# Substitutions in an antibody against Bordetella YedL

The target is YedL, an N-acetyltransferase from Bordetella; the sequence used may cover only one domain. The site consists mostly of β-strands with adjoining loops, and it mixes aromatic, aliphatic and charged side chains.

Target sequence: MELETAYWDGELVIAVQPREARMSHWIHAPRAWRSLDGQMLFDLTDSDWDLYGVSGDDEDCLVLALRRYPGAGPLVRLTIARGSLDMHLEGRSLPADDLLQQLQAWTDA

Starting antibody Fv: VH: EVQLVESGGGVVQPGRSLRLSCAASGFTFSNRFMHWVRQAPGRGLEWVAVIDFGSGKTHYVDSVKGRFTISRDNSKNTLYLQMNSLRAEDTAVYFCASPKYPGDPNLEYWGQGTLVTVSS VL: DIQMTQSPSSLSASVGDRVTITCRASQSVEIYLNWYQQKPGKAPNLLIFAVDFLQSGVPSRFSGSGSGTEFTLTISSLQPEDFAAYYCLQTYSSSWTFGQGTRLEIK

Computed backbone of the complex, before any changes:
Amino acid sequence: MELETAYWDGELVIAVQPREARMSHWIHAPRAWRSLDGQMLFDLTDSDWDLYGVSGDDEDCLVLALRRYPGAGPLVRLTIARGSLDMHLEGRSLPADDLLQQLQAWTDA
Amino acid sequence: EVQLVESGGGVVQPGRSLRLSCAASGFTFSNRFMHWVRQAPGRGLEWVAVIDFGSGKTHYVDSVKGRFTISRDNSKNTLYLQMNSLRAEDTAVYFCASPKYPGDPNLEYWGQGTLVTVSS
Amino acid sequence: DIQMTQSPSSLSASVGDRVTITCRASQSVEIYLNWYQQKPGKAPNLLIFAVDFLQSGVPSRFSGSGSGTEFTLTISSLQPEDFAAYYCLQTYSSSWTFGQGTRLEIK
């Protein structure tokens, strides 16, 4: 079961695959795409990465708080620019389809 | 536009029952954890209960276990709190609250609350 | 249950002041710590989630820090609209706990 949220009048869609970890704390593996043509920005749905929260959704960028579950590691900030949908992981520009590799490197640091 | 509207508050005697409702609109109710949070007059916030959207599992603050039952009707977009064996210490404004995103713990949507007064 | 203790319980400050509010947990809550603001007669408003993630629409003068058992909310330059009650909330356990609150008043 995927749960979808649209941002910026439907320009960006983020879907999560929920699985239960605790009563008040579900794990939600995300994927995201451009609504107009379905172009995928990233797909983490087969990973241990959780979309813990979202901020900035009324601004010119969206900030996704990502967490690897299980673990007590720090949250990682993924920024997506309105319009261009350019992505930055902790301020560094991401190559296309590189998110999972960069997140793995973050975990190993 | 998101709205959470509580109803069912009122004045009741100790030992009696009340049922609160929270009508939700402007978001997908059926995939959100739903919470009750209360605030006694002039006092701080107290989390009361949660119900999940998948398994229907519930959790309660210890002071209400066995007396209060949280439930939901997804076909009516409505959250409920059945409050039995009411005590004076249950006097409070009761808020329903919801996260903005499915399953997250960050309560962004709040109703304006409904007042429950338990007194003789 | 995890106990959440805020300090101070109340605080008087002037516009432009830097204000710090502390929240202590009786056991580690890791990063599962939120901050709420509440104005009289209103519902609470989420300021910060996961210790230091600023909620959309919240001014950048608000910031959070800490981990484990000790957390702080900082307002770098107090504005008239910031006079309110502030609450921390742990969401680590299945039974959530607010701090008792901090009332911030105009001096």
């Amino acid at each position: 079961m995927e749960l979808e949220t649209a941002y910026w009048d439907g320009e960006l869609v983020i879907a999560v695959q929920p699985r239960e970890a605790r009563m008040s704390h579900w794990i939600h593996a995300p994927r995201a795409w451009r609504s107009l043509d379905g172009q995928m920005l990233f797909d983490l749905t087969d990973s241990d990465w959780d979309l813990y929260g979202v901020s900035g959704d009324d601004e010119d960028c969206l900030v996704l708080a990502l967490r690897r579950y299980p673990g007590a590691g720090p949250l990682v900030r993924l920024t997506i620019a309105r319009g261009s949908l350019d992505m930055h992981l902790e301020g560094r520009s991401l190559p296309a389809d590189d998110l999972l590799q960069q997140l793995q490197a973050w975990t190993d640091a | 536009e998101v709205q959470l509207v509580e109803s069912g508050g009122g004045v009741v005697q100790p030992g009696r029952s009340l049922r609160l409702s929270c009508a939700a609109s402007g978001f997908t109710f059926s995939n959100r954890f739903m919470h009750w949070v209360r605030q006694a007059p002039g006092r701080g916030l107290e989390w009361v209960a949660v119900i999940d959207f998948g398994s229907g599992k519930t959790h309660y603050v210890d002071s209400v276990k066995g007396r209060f039952t949280i439930s939901r009707d997804n076909s009516k977009n409505t959250l409920y709190l059945q409050m039995n064996s009411l005590r004076a210490e249950d006097t409070a404004v009761y808020f329903c609250a919801s996260p903005k995103y499915p399953g997250d713990p960050n309560l962004e949507y709040w109703g304006q609350g409904t007042l429950v007064t338990v007194s003789s | 249950d995890i106990q959440m203790t805020q300090s101070p319980s109340s605080l008087s400050a002037s516009v432009g002041d830097r204000v710090t509010i502390t929240c202590r947990a009786s056991q580690s809550v890791e990063i599962y710590l939120n901050w709420y603001q509440q104005k009289p007669g209103k519902a609470p408003n989420l300021l910060i989630f996961a210790v230091d993630f600023l909620q959309s629409g919240v001014p950048s003068r608000f910031s959070g820090s800490g981990s484990g058992t000790e957390f702080t909310l900082t307002i770098s330059s107090l504005q008239p609209e910031d006079f309110a009650a502030y609450y921390c909330l742990q969401t680590y356990s299945s039974s959530w706990t607010f701090g008792q609150g901090t009332r911030l008043e105009i001096k």

Antibody residues are labeled VH or VL and numbered sequentially along each chain, not by an antibody scheme. The structures and the direction of each binding change are computed, with no measurement to confirm them. Each candidate is compared with the parent sequence, meaning the best design so far.

## The CDR2 loops

The first candidate has phenylalanine in place of VH Val50 and valine in place of VL Ala50. It is strongly disfavored by the calculation and is dropped. In the parent sequence, VH Val50 rests against target Met23 and VL Ala50 against target Tyr52. Larger side chains may not fit, but the candidate yields no reliable model of the complex in which to check this.

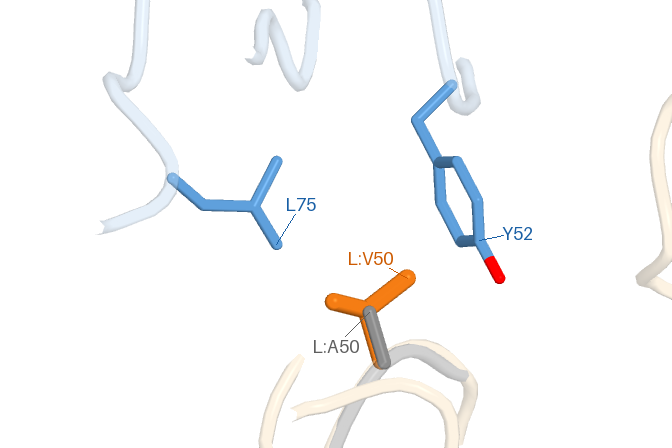
Valine in place of VL Ala50, with the old side chain gray, the new one orange, and target Tyr52 and Leu75 blue. Here and below, any dashes link polar atoms that lie close in one sampled model; the discussion ignores those that don't recur across predictions.

With tyrosine in place of VH Phe53 and threonine in place of VH Asp104, predicted affinity rises. The VH 53 ring leaves target Trp26 for Leu3 and gains a hydrogen bond to target His28. VH Thr104 settles against target Tyr52 and Gly53, whereas the aspartate hardly reached the surface. Either change could help, and both enter the parent sequence.

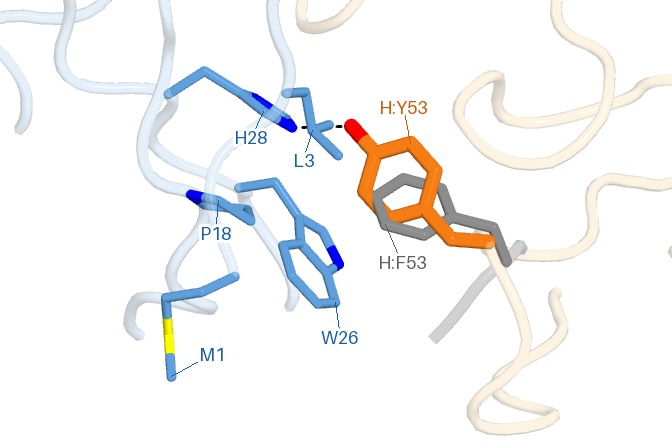
Tyrosine in place of VH Phe53, with target Leu3, Trp26 and His28.

## CDR-H3 and the neighboring VL loops

Arginine in place of VH Tyr101, with isoleucine in place of VH Pro105, is predicted to be very damaging. Arginine forms a salt bridge with target Asp57, and isoleucine still touches target Tyr52. However, VH Gly103 loses its backbone hydrogen bond to target His28, and VH Thr104 leaves target Tyr52. A change in loop shape may outweigh the new charge pair. Neither substitution is kept.

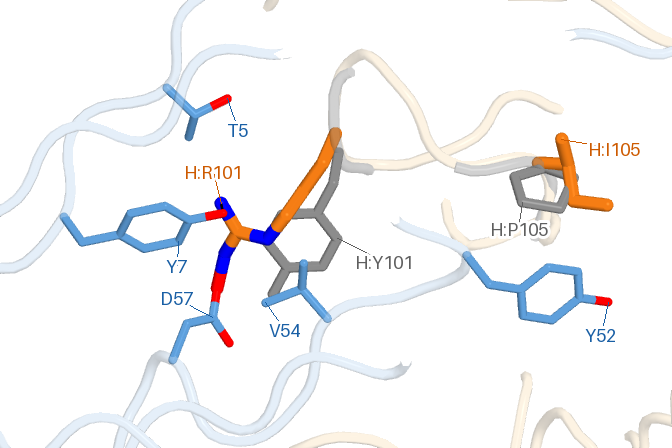
Arginine in place of VH Tyr101 and isoleucine in place of VH Pro105, with target Tyr7, Tyr52 and Asp57.

The next candidate carries histidine in place of VH Tyr101, leucine in place of VL Tyr32 and aspartate in place of VL Thr91. It is expected to be a stronger binder and becomes the parent sequence. Histidine keeps the tyrosine's packing but hydrogen-bonds to target Tyr7 instead of Asp57. Leucine gives up a hydrogen bond to target Arg67, which now pairs with VL Glu30. Aspartate keeps a hydrogen bond to target Tyr52 and adds packing, while VL Asn34 also bonds to that tyrosine. The individual contributions cannot be separated.

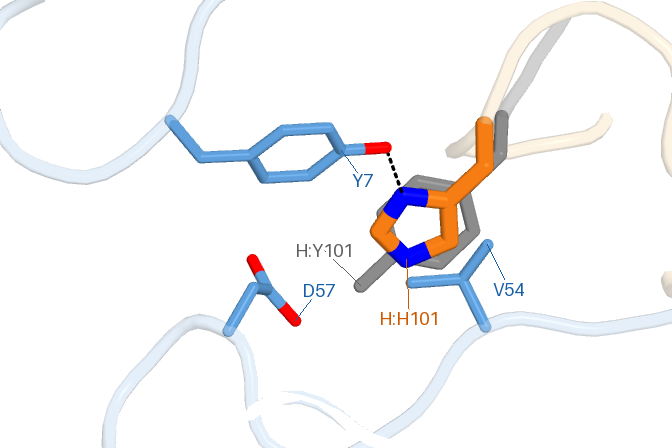
Histidine in place of VH Tyr101, with target Tyr7, Val54 and Asp57.

Valine in place of VL Ile31 is computed to be favorable and is carried forward. Isoleucine lay against target Pro74 and Leu75, while the shorter valine only grazes that loop. Meanwhile, VL Asp52 regains a salt bridge to target Arg77, VL Phe49 meets target Val54, and VH Pro102 meets target Leu3. Trimming one side chain may let the wider interface seat better.

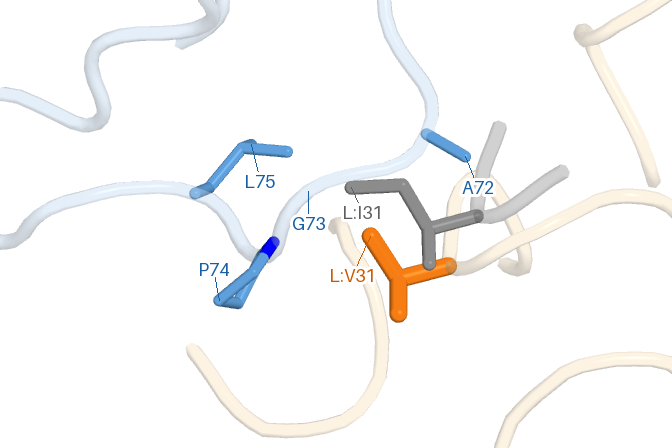
Valine in place of VL Ile31, with target Gly73, Pro74 and Leu75.

With histidine in place of VH Tyr53, serine in place of VH Pro105 and tyrosine in place of VL Ser56, predicted affinity falls. Histidine lacks the hydrogen bond to target His28, and serine trades proline's packing on target Tyr52 for a backbone hydrogen bond. The new tyrosine bonds to target Glu59 and Ser55 instead of Gly56 and Asp58. The gains apparently do not cover the losses, and the parent sequence stands.

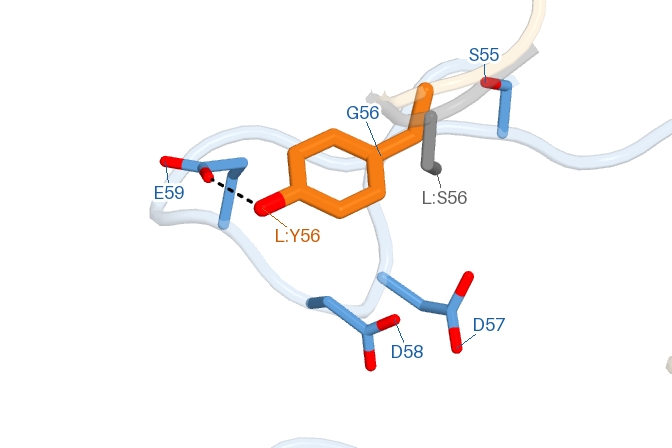
Tyrosine in place of VL Ser56, with target Ser55 through Glu59.

Another candidate combines isoleucine in place of VH Thr104, valine in place of VL Leu54 and threonine in place of VL Asp91. It is expected to be a much weaker binder and is discarded. Isoleucine extends to target Val54, but valine loses a backbone hydrogen bond to target Ser55, and threonine keeps only the hydrogen bond to target Tyr52. The salt bridge to target Arg77 also disappears. Crowding by isoleucine is one possible cause, though it is not tested alone.

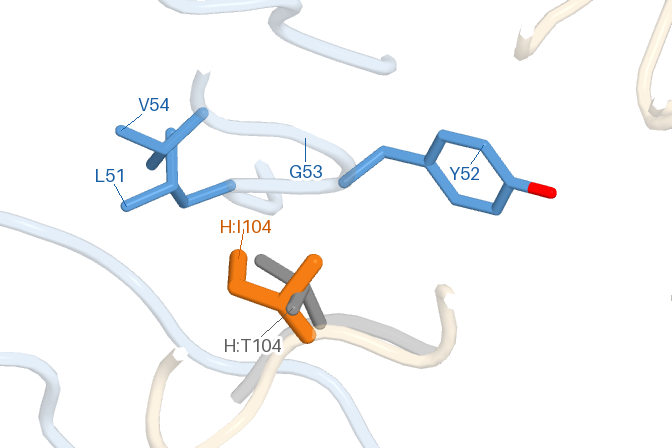
Isoleucine in place of VH Thr104, with target Leu51 through Val54.

## The VH contacts around target Leu3

Glutamate in place of VH Lys57, with leucine in place of VH Pro102, leaves predicted affinity about level. The salt bridge to target Glu20 becomes a meeting of like charges, perhaps offset by glutamate's hydrogen bonds to target Ser24 and Trp26. Leucine keeps the contact with target Leu3 and adds Glu4. The pair is not adopted.

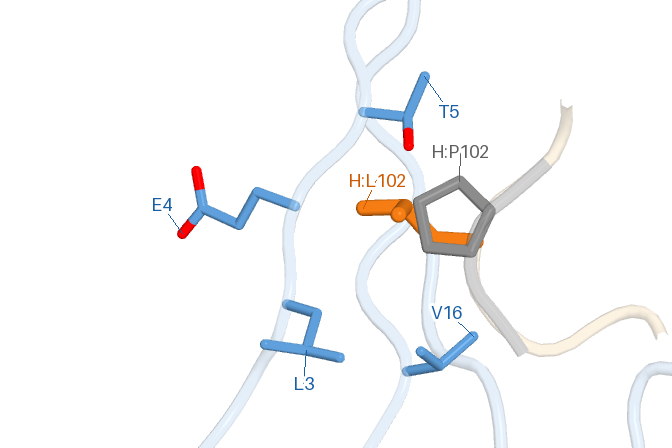
Leucine in place of VH Pro102, with target Leu3 and Glu4.

Phenylalanine in place of VH Tyr53 is computed to be unfavorable, so tyrosine stays. The ring still lies against target Leu3, but the hydrogen bond to target His28 is gone. Because only a hydroxyl is removed, this comparison points directly to the value of that bond.

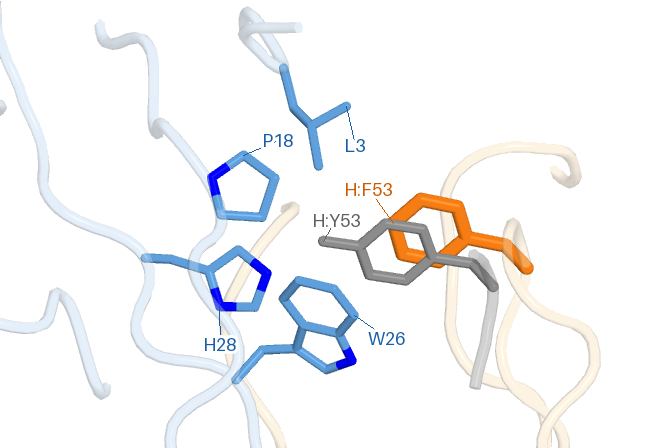
Phenylalanine in place of VH Tyr53, with target Leu3 and His28.

## The surface around target Tyr52 and Arg67

Phenylalanine in place of VL Tyr92 is predicted to be tolerated, without gain, and is not retained. Tyrosine only brushes target His25, and phenylalanine only brushes target Arg67. This peripheral hydroxyl seems to contribute little.

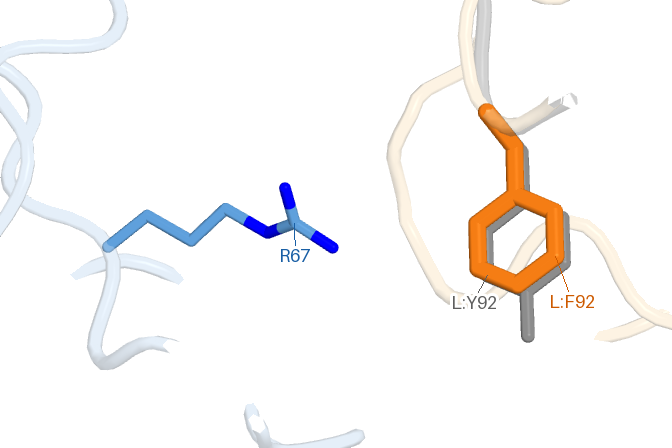
Phenylalanine in place of VL Tyr92, with target Arg67.

Proline in place of VL Asp91 is computed to be neutral, and aspartate remains. Target Tyr52 loses its hydrogen bonds with this position and VL Asn34, while its backbone gains one from VH Asn106. The polar network here appears able to rearrange.

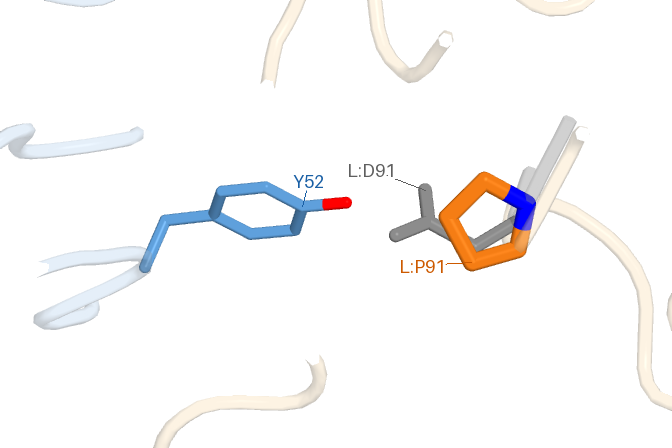
Proline in place of VL Asp91, with target Tyr52.

Isoleucine in place of VL Leu32, asparagine in place of VL Ala50 and leucine in place of VL Phe53 are together disfavored by the calculation. Isoleucine leaves target Arg67, which also loses its salt bridge with VL Glu30. Asparagine bonds to target Arg77 but gives up Tyr52, and leucine misses target Ala65 and Leu75, which the broad ring covered. The lost packing and charge pair may outweigh the new bonds, and none of these substitutions is kept.

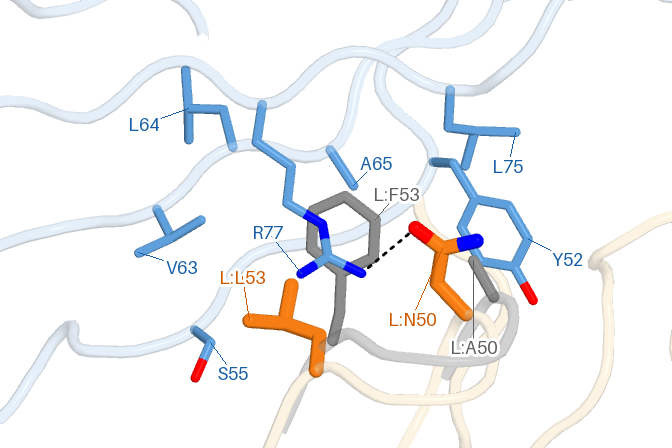
Leucine in place of VL Phe53 and asparagine in place of VL Ala50, with target Tyr52, Ala65, Leu75 and Arg77.

With alanine in place of VH Thr104, predicted affinity is essentially unchanged, and threonine stays. Alanine scarcely reaches target Leu51, Tyr52 and Gly53, so threonine's packing there seems dispensable. The salt bridge to target Arg77 is lost too, a warning against explaining other outcomes by that bridge alone.

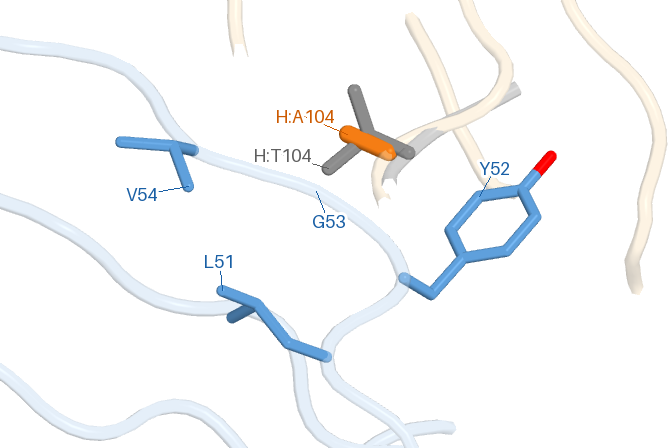
Alanine in place of VH Thr104, with target Leu51, Tyr52 and Gly53.

## The strand bearing target Trp26 and His28

Methionine in place of VH Asp52, with leucine in place of VH Gly54, makes no clear difference in the calculation. The original residues make little or no contact, whereas both replacements lean on target Trp26 and leucine also reaches Pro18. The contacts do not explain why this added hydrophobic packing brings no benefit. The parent sequence is retained.

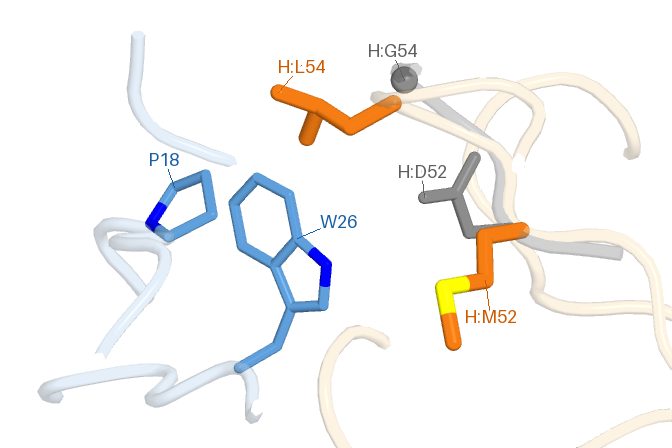
Leucine in place of VH Gly54 and methionine in place of VH Asp52, with target Pro18 and Trp26.

Alanine in place of VH Gly103, with glycine in place of VL Ser94, is predicted to be damaging and is set aside. Alanine touches target His28 but loses glycine's backbone hydrogen bond to it, and VL Leu32 slips off target Arg67. Neither residue at VL 94 makes a steady contact, so alanine is the likelier cause, although added flexibility in the VL loop could matter.

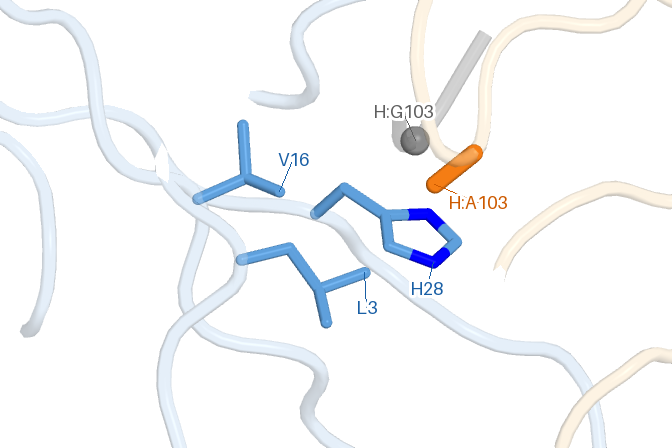
Alanine in place of VH Gly103, with target Leu3, Val16 and His28.

## The CDR-L1 edge

Threonine in place of VL Glu30 is predicted to be tolerated but offers no advantage, so glutamate stays. Contact with target Ala72 persists while the salt bridge to target Arg67 vanishes. Charge pairs can contribute little where water competes for them, which may be the case here.

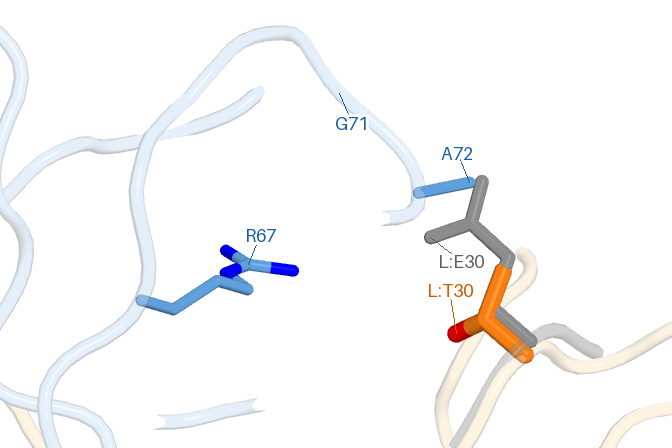
Threonine in place of VL Glu30, with target Arg67 and Ala72.

## The whole interface

The best design carries VH Tyr53, His101 and Thr104 with VL Val31, Leu32 and Asp91. It is expected to be a far stronger binder than the starting antibody, and its interface is modelled with confidence.

Final sequence: VH: EVQLVESGGGVVQPGRSLRLSCAASGFTFSNRFMHWVRQAPGRGLEWVAVIDYGSGKTHYVDSVKGRFTISRDNSKNTLYLQMNSLRAEDTAVYFCASPKHPGTPNLEYWGQGTLVTVSS VL: DIQMTQSPSSLSASVGDRVTITCRASQSVEVLLNWYQQKPGKAPNLLIFAVDFLQSGVPSRFSGSGSGTEFTLTISSLQPEDFAAYYCLQDYSSSWTFGQGTRLEIK

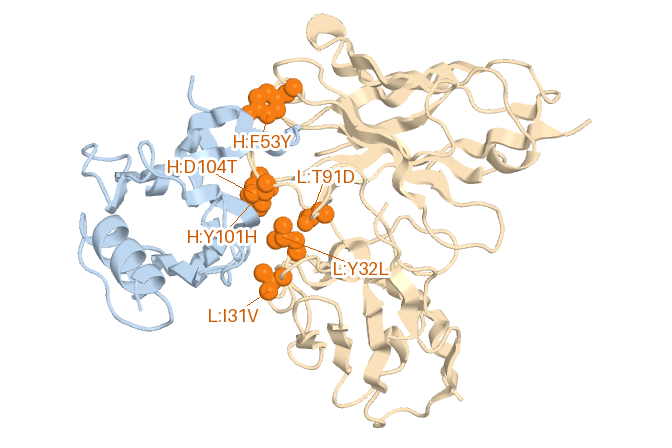
The final complex, with the target pale blue, the antibody pale orange and the substituted side chains as orange spheres.

The predictions favor a binder that hydrogen-bonds to target His28 through a tyrosine at VH 53 and, less certainly, the backbone of a glycine at VH 103. They also prefer the smaller valine to isoleucine at VL 31.

In the favored arrangement, VH Pro105 and VL Leu32, Phe49 and Ala50 give target Tyr52 nonpolar surroundings, supplemented by adaptable hydrogen bonds. The aromatic VL Phe53 covers target Val63, Ala65 and Leu75. A polar ring, VH His101, bonds to target Tyr7, and the positive VH Lys100 pairs with target Asp57. Single substitutions show some latitude at VH 104 and at VL 30, 91 and 92.

The calculations discourage enlarging position 50 of either chain, replacing VH Pro105, removing the VL Phe53 ring, or placing arginine at VH 101 or isoleucine at VH 104, although each warning comes from combined substitutions. On this surface, extra contacts alone do not reliably raise predicted affinity.